The starting design is an antibody Fv that sits across helices and a connecting loop of its target, the archaeal 30S ribosomal protein S17e. All structures here are computational predictions, and each outcome is calculated from the modelled interface rather than measured.

Target: MGKAVPKNVKTRAGILLQVKPELFGAEFEKNKQALGTLGIPFSKTVRNLVTGYITREVKKKANKEKRQQAAKKPVVA

Starting design: VH: EVQLQESGPGLVKPGGSLSLSCAASGFTFSLYGMSWVRQTPERGLEWVAYINTEGDLEYAPSTVKGRFTVSRDNAKNTLYLQMNSLTSEDTAVYYCAAYKISGDPLIVYWGQGTLVTVSS VL: DIQMTQSPASLSASVGDRVTITCRASENIEDGLAWYQQKPGKSPKLLVYNADDLAEGVPSRFSGSGSGTDFSLTISSLQPEDFATYYCQHADWPPFTFGSGTKLEIK

In silico complex, binder last:
């Protein structure tokens, strides 16, 4: 279902996640507020697209890390 | 009242360097992203540098990248532009601009501009 | 870099005329376009942001439209104070590229 996010949105979100990795979390509204602290005059549509992509990527990374840690746990017979 | 005031030496020889500053007052400078924009009658407005609130994101177009460096000192409410390897193509009026970024509506403050002349 | 292609470069019109200026971006910029007005000897003034939102204090005879790559600014009934140079700008994330400008002159 969900269609590809525009390339410029992915690139911008990627830059922000690299430069300010601790600024963002798994909550859309908190990430939207965090974007407002950067001094980048995002347009209405682009702000929402960048926020949504950041939120999804943070959730994806967190879920991947959980699976990797679970796979390392000793197996109990 | 909101004020942005550019200043710097007005004249420099080709190949030379100079630094511009932009002093801000009447608003909380550290909450604003900043740009330098220059203008000639022939080319109109040309964006030449941007810096975010904390100074950890900086951008410039390919026409000046590597030659112009933007910086800010939030304790002094001042934006800077270091310009190196200047040519006559860099002669222009230079403006600083500040972006209010906390949502709608967008507000942009501009300085009055300062002339930089690159000439023998 | 993103290019912004603005047309026409100059335009002559009479008070009361309806005028339209266009701007094309070299790539999809969504609604990340602003319009500025500049009078001789003055700094630029923001007219429109988000492609179609009027800035505070801008008369309602100004309107912006478009999204993606094609944008326009319309003045519905030209007034004497509207003779100026108009610029579009990619305005939501660097590069903040301006169009080359449209000089609007009295006929």
């Amino acid at each position: 279902m969900g269609k590809a996010v525009p390339k410029n949105v992915k690139t911008r979100a990627g830059i922000l996640l690299q430069v300010k990795p601790e600024l963002f979390g798994a909550e859309f509204e908190k990430n939207k507020q965090a974007l407002g602290t950067l001094g980048i005059p995002f347009s209405k549509t682009v702000r929402n697209l960048v926020t949504g992509y950041i939120t999804r990527e943070v959730k994806k990374k967190a879920n991947k890390e959980k699976r990797q840690q679970a796979a390392k746990k000793p197996v109990v017979a | 009242e909101v004020q942005l005031q550019e200043s710097g030496p007005g004249l420099v020889k080709p190949g030379g360097s100079l630094s511009l500053s932009c002093a801000a007052s009447g608003f909380t400078f550290s909450l604003y992203g900043m740009s330098w924009v220059r203008q000639t009658p022939e080319r109109g407005l040309e964006w030449v540098a941007y810096i975010n609130t904390e100074g950890d994101l900086e951008y410039a177009p390919s026409t000046v990248k590597g030659r112009f460096t933007v910086s800010r000192d939030n304790a002094k409410n001042t934006l800077y532009l270091q310009m190196n390897s200047l040519t006559s193509e860099d002669t222009a009026v230079y403006y600083c601009a500040a972006y209010k970024i906390s949502g709608d509506p967008l507000i942009v403050y501009w300085g009055q501009g300062t002339l930089v002349t690159v000439s023998s | 870099d993103i290019q912004m292609t603005q047309s026409p470069a100059s335009l002559s019109a009479s008070v009361g005329d309806r005028v339209t200026i266009t701007c094309r971006a070299s790539e999809n910029i969504e609604d990340g376009l602003a319009w500025y007005q500049q009078k001789p000897g003055k700094s630029p003034k923001l007219l429109v942001y988000n492609a179609d939102d009027l800035a505070e204090g801008v008369p309602s005879r100004f309107s912006g439209s478009g999204s993606g790559t094609d944008f326009s600014l319309t003045i519905s009934s030209l007034q004497p104070e509207d003779f100026a140079t108009y610029y579009c700008q990619h305005a939501d994330w660097p590069p903040f590229t301006f169009g080359s400008g449209t000089k609007l002159e009295i006929k």

Numbering is sequential along each chain. Antibody residues are marked heavy or light, and unmarked residues belong to the target.

Heavy Y50 and heavy T53 hydrogen-bond to the target backbone from T37 to I40, while heavy Y99 and light F96 lie against P41. Light W93 covers a largely hydrophobic patch formed by R12, I15, L16, I40 and F42. Around this center, heavy E54 and heavy D56 form salt bridges with K20, light D92 with R12, and light D53 with K44. Each candidate is built on the best design so far, the incumbent, and compared with it.

The first candidate, light A91L, ranks better. In CDR-L3, alanine only grazes P41, whereas leucine reaches far enough to pack against the proline ring. That added nonpolar contact probably explains the gain, although hydrogen bonds also shift elsewhere. This candidate becomes the incumbent.

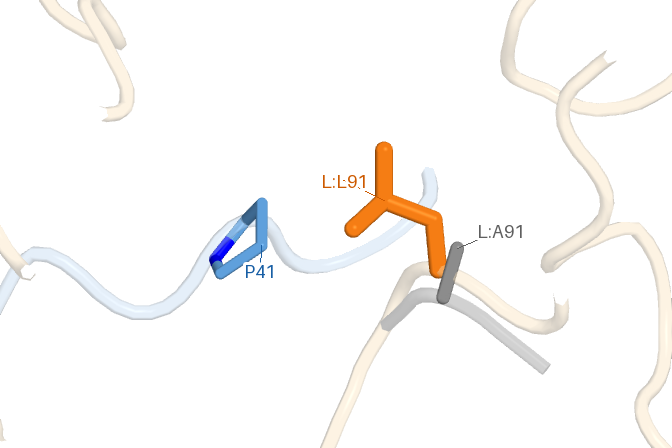
Light A91L is shown beside P41, with the old side chain in gray, the new one in orange and the target in blue. Each close-up shows one of several predicted models, with close polar atoms joined by dashes; some don't hold up in repeat predictions, and the text doesn't count them.

Light G32K ranks far worse. This CDR-L1 glycine lies just within reach of S43, and with lysine there the antibody cannot be confidently placed on the target. A long, charged side chain may simply lack room, but there are no reliable new contacts to confirm this.

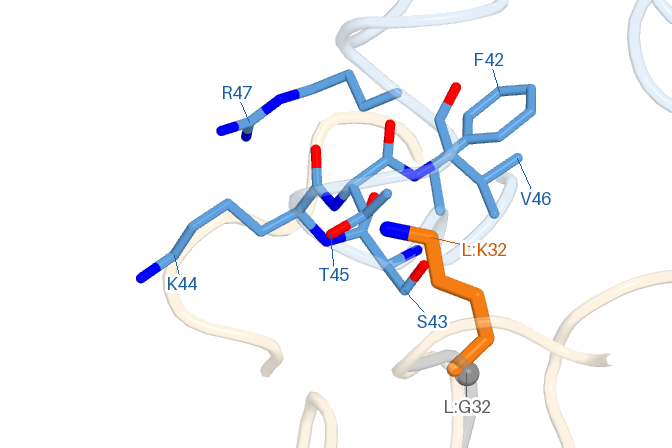
Light G32K is overlaid on the incumbent's pose beside target residues F42 to R47.

Light N50L/F96W is predicted to destabilize the complex greatly. Light N50, in CDR-L2, rests on S43 and K44 and hydrogen-bonds to the K44 backbone, while light F96, in CDR-L3, meets P41. The candidate has no dependable pose. Leucine's side chain cannot make that hydrogen bond, and tryptophan may crowd the proline, so either could be responsible.

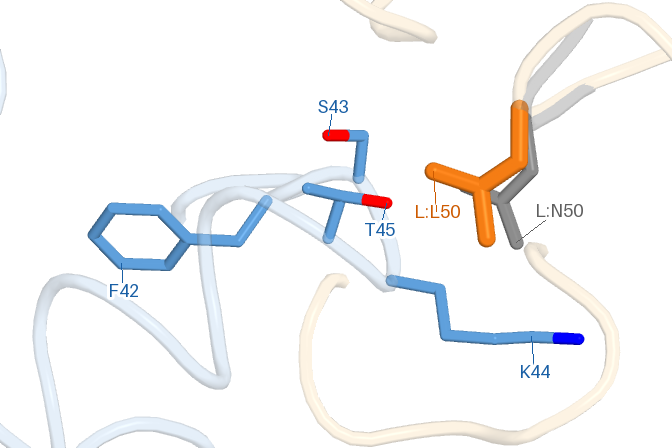
Light N50L is laid onto the incumbent's pose near F42, S43, K44 and T45.

With heavy E54R/D56E, the ranking is much worse. Both original CDR-H2 acids pair with K20, and heavy D56 also touches V19. Arginine would bring positive charge toward the lysine, while glutamate keeps the acid but lengthens its reach. Repulsion is plausible, though the new pose is uncertain and the two effects cannot be separated.

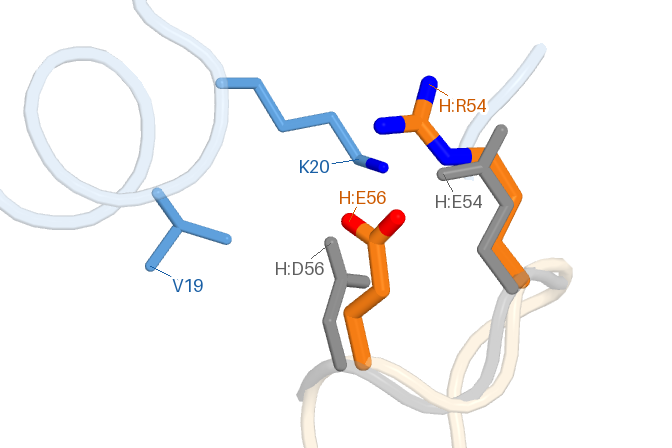
Heavy E54R/D56E is superimposed on the incumbent's pose next to V19 and K20.

The CDR-L3 pair light H90N/F96Y also ranks far worse. Light H90 hydrogen-bonds to R12 in the starting design but has no consistent contact in the incumbent, where light F96 still lies on P41. Tyrosine's hydroxyl may suit that nonpolar contact poorly, or histidine may help shape the loop. Without a trustworthy pose, both remain guesses.

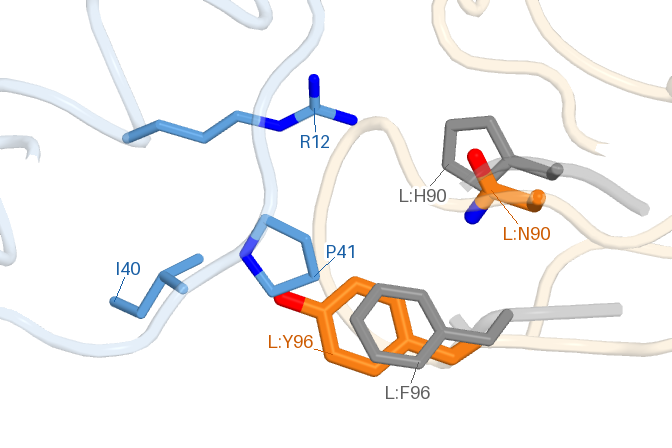
Light H90N/F96Y is shown with R12, I40 and P41.

Heavy E54N/I101Q ranks worse. Neutral heavy N54 only brushes K20, giving up the salt bridge. In CDR-H3, heavy I101 lies along G39, I40 and P41, whereas glutamine keeps only P41. Lost charge pairing and reduced packing may both contribute.

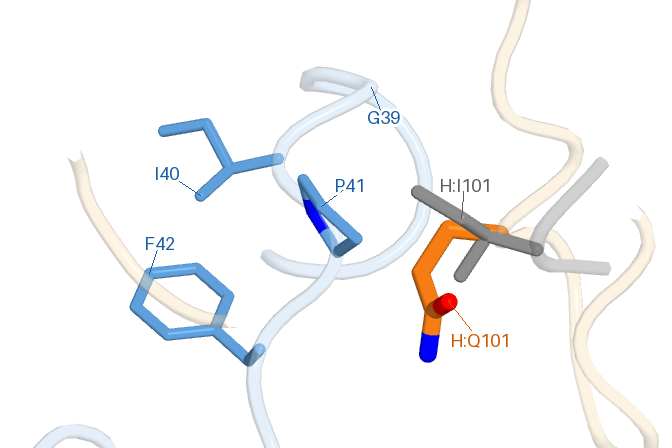
Heavy I101Q appears beside the target loop from G39 to F42.

Heavy L57S with light L91H is predicted to destabilize the complex severely. The incumbent's leucines touch V19 and P41, respectively, and the candidate yields no reliable arrangement. Both replacements offer a more polar group to a nonpolar surface, a likely cost that cannot be assigned to either alone.

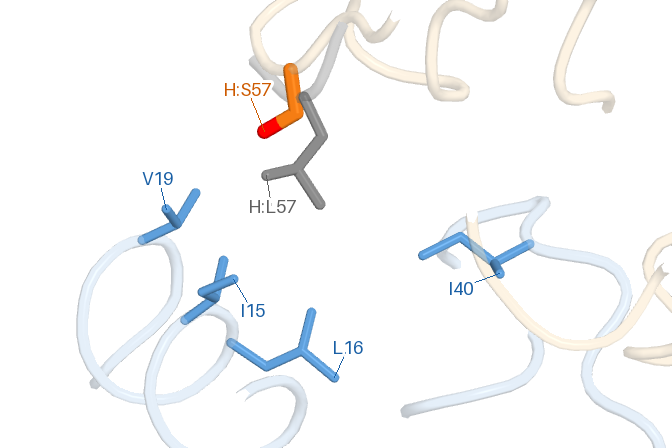
Heavy L57S is overlaid on the incumbent's pose among I15, L16, V19 and I40.

Heavy L57I, on its own, ranks far worse. Leucine rests against V19, but with isoleucine the model finds no convincing placement. The two are equal in size and similarly hydrophobic, so shape may matter here: isoleucine branches closer to the backbone. The known contacts do not explain so large a drop.

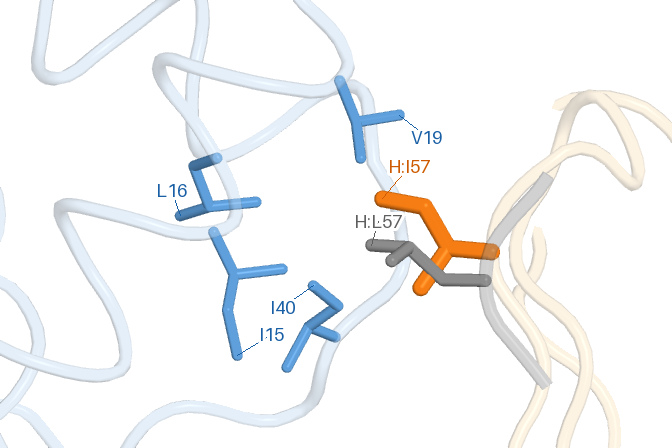
Heavy L57I is shown with I15, L16, V19 and I40.

A large destabilization is predicted for light W93K. The CDR-L3 tryptophan spans R12, I15, L16, I40 and F42, and the lysine variant cannot be positioned with confidence. A narrow, flexible chain probably cannot cover this patch as the broad ring does, and its charge would sit near R12.

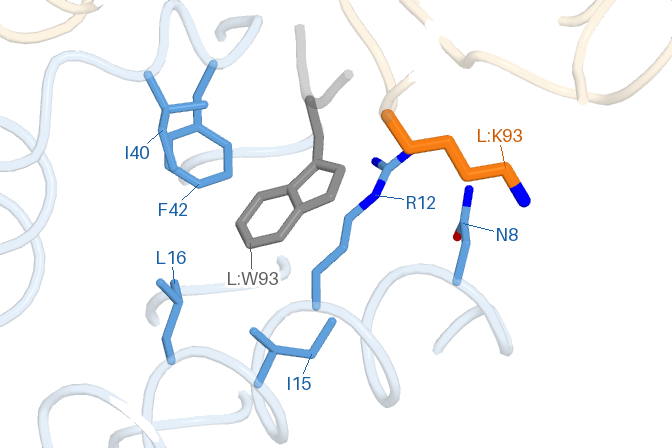
Light W93K is laid onto the incumbent's pose with N8, R12, I15, L16, I40 and F42.

Light D92H ranks much worse. Aspartate forms a salt bridge with R12, hydrogen-bonds to the S43 backbone and touches S43 and V46. Histidine keeps V46 and hydrogen-bonds to R12, but loses the charge pairing and the hold on S43. Those losses appear to matter most, although other contacts come and go on both chains.

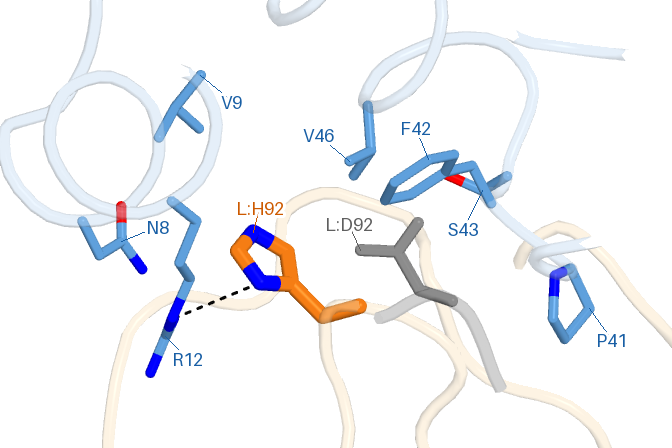
Light D92H is shown amid target residues including R12, S43 and V46.

Heavy P105I with light E30Y is predicted to stabilize the complex. In CDR-L1, the incumbent's glutamate touches T45 and V46. Tyrosine keeps both and also reaches L49, and its ring plausibly suits this mostly nonpolar helix surface better than an acid does. Heavy position 105 makes no consistent target contact before or after, yet its CDR-H3 neighbors change. The heavy G103 backbone gains a hydrogen bond to R47, heavy L106 meets P41, and heavy I101 trades G39 and I40 for F42. Removing proline may let the loop settle differently, so neither replacement can claim the gain alone. Both join light L91 in the new incumbent.

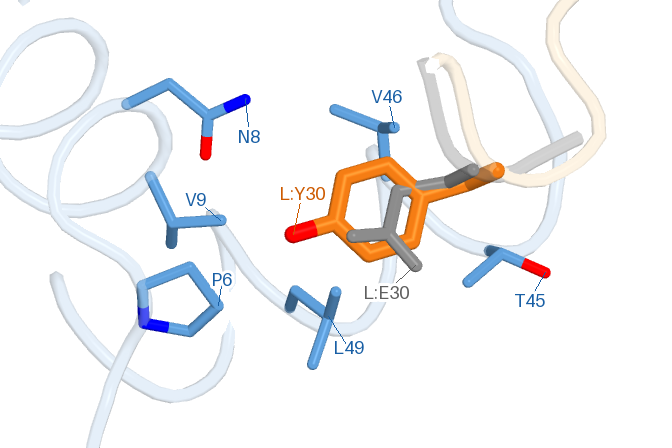
Light E30Y is shown with target residues including T45, V46 and L49.

Light D53K leaves the ranking about the same. The CDR-L2 salt bridge to K44 gives way to neighboring positive charges, and light N50 loses its hydrogen bond to the K44 backbone. These contacts do not explain the tolerance, though flexible lysines might turn toward water. The incumbent keeps its aspartate.

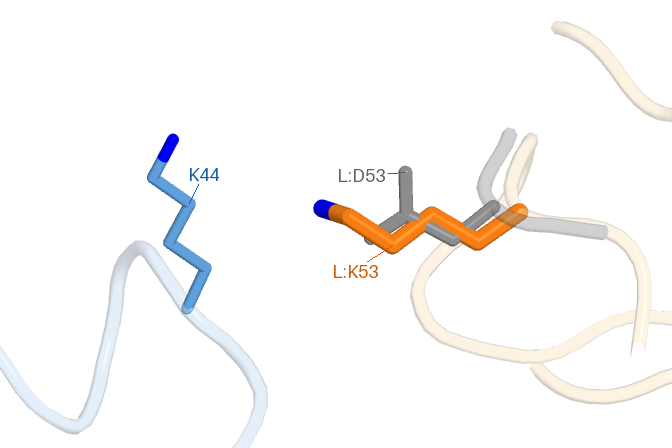
Light D53K is shown next to K44.

For light W93N, the ranking is far worse. Asparagine touches only N8, giving up the tryptophan's whole patch, and neighboring light D92 loses its R12 salt bridge and S43 backbone bond. New contacts, including a salt bridge from heavy D104 to R47, evidently do not compensate. Together with the lysine result, this suggests a need for a large hydrophobic surface here.

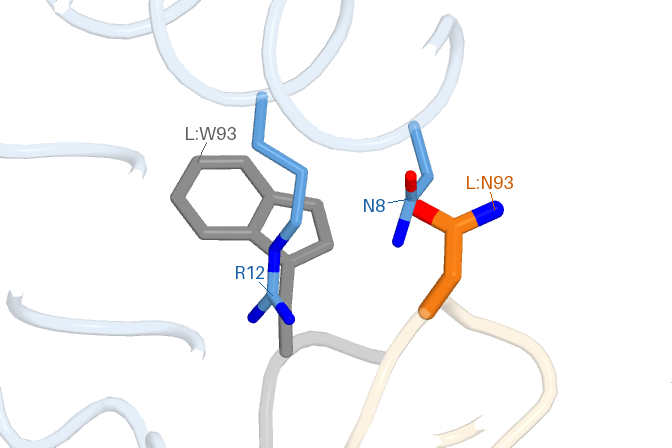
Light W93N is shown near N8 and R12, with the incumbent laid onto the candidate's pose.

Heavy E54W with light L91T ranks worse. Tryptophan lies against K20 but cannot pair with its charge, and the shorter threonine only skims P41 and F42, whereas leucine packs against the proline. Either loss could account for the result.

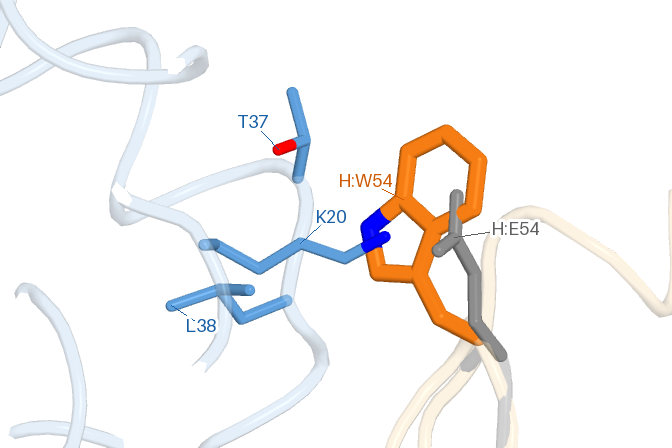
Heavy E54W appears with K20, T37 and L38.

Heavy L57F with light D92N is predicted to destabilize the complex sharply. In this incumbent, heavy L57 makes only glancing contact with I15, L16, V19 and I40, and phenylalanine settles against I15. Light N92 still hydrogen-bonds to S43 and touches V46, but loses the R12 salt bridge and the packing against F42 and S43. As with histidine, the missing negative charge is a likely cause, though the phenylalanine may share the blame.

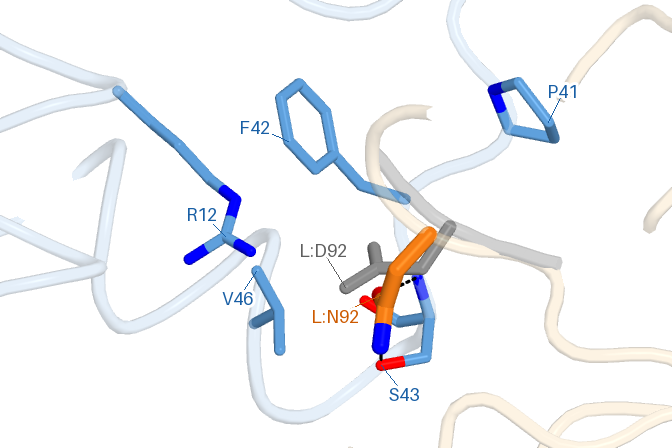
Light D92N is shown with R12, P41, F42, S43 and V46.

The best design overall carries heavy P105I and light E30Y/A91L. It ranks far better than the starting design, and its interface is predicted with confidence.

Final design: VH: EVQLQESGPGLVKPGGSLSLSCAASGFTFSLYGMSWVRQTPERGLEWVAYINTEGDLEYAPSTVKGRFTVSRDNAKNTLYLQMNSLTSEDTAVYYCAAYKISGDILIVYWGQGTLVTVSS VL: DIQMTQSPASLSASVGDRVTITCRASENIYDGLAWYQQKPGKSPKLLVYNADDLAEGVPSRFSGSGSGTDFSLTISSLQPEDFATYYCQHLDWPPFTFGSGTKLEIK

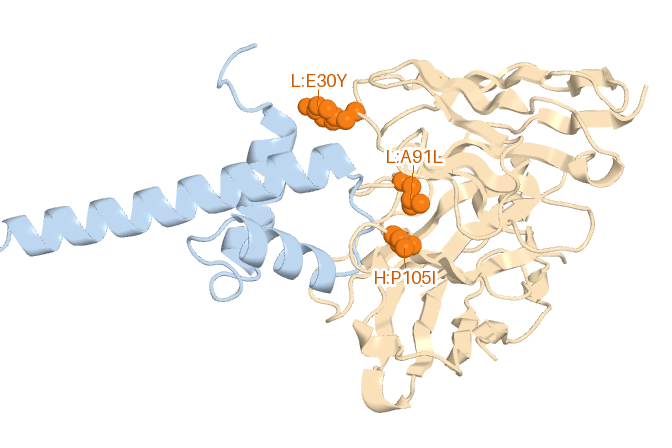
The final complex shows the target in pale blue and the antibody in pale orange, with heavy P105I and light E30Y/A91L as orange spheres.

Against this target, the predictions favor a closely fitted hydrophobic center. Light W93 supplies a broad ring for the patch around I15, L16, I40 and F42, while light L91, light F96, heavy Y99, heavy I101 and heavy L106 gather around P41. Tyrosine at light 30, facing T45, V46 and L49, is favored in combination with isoleucine at heavy 105.

Around that center, they favor an acid at light 92 for R12 and, on evidence from paired replacements only, keeping the acids at heavy 54 and 56 for K20. The charge at light 53 appears to matter much less. The best design also retains the hydrogen bonds of heavy Y50, heavy T53, light D31 and light N50, although none of these positions is tested alone. The predictions argue against lysine in place of light G32, polar substitutes for light W93, and loss of the charge pairing with R12 or K20. They also favor leaving heavy L57 as it is, since even isoleucine ranks far worse there.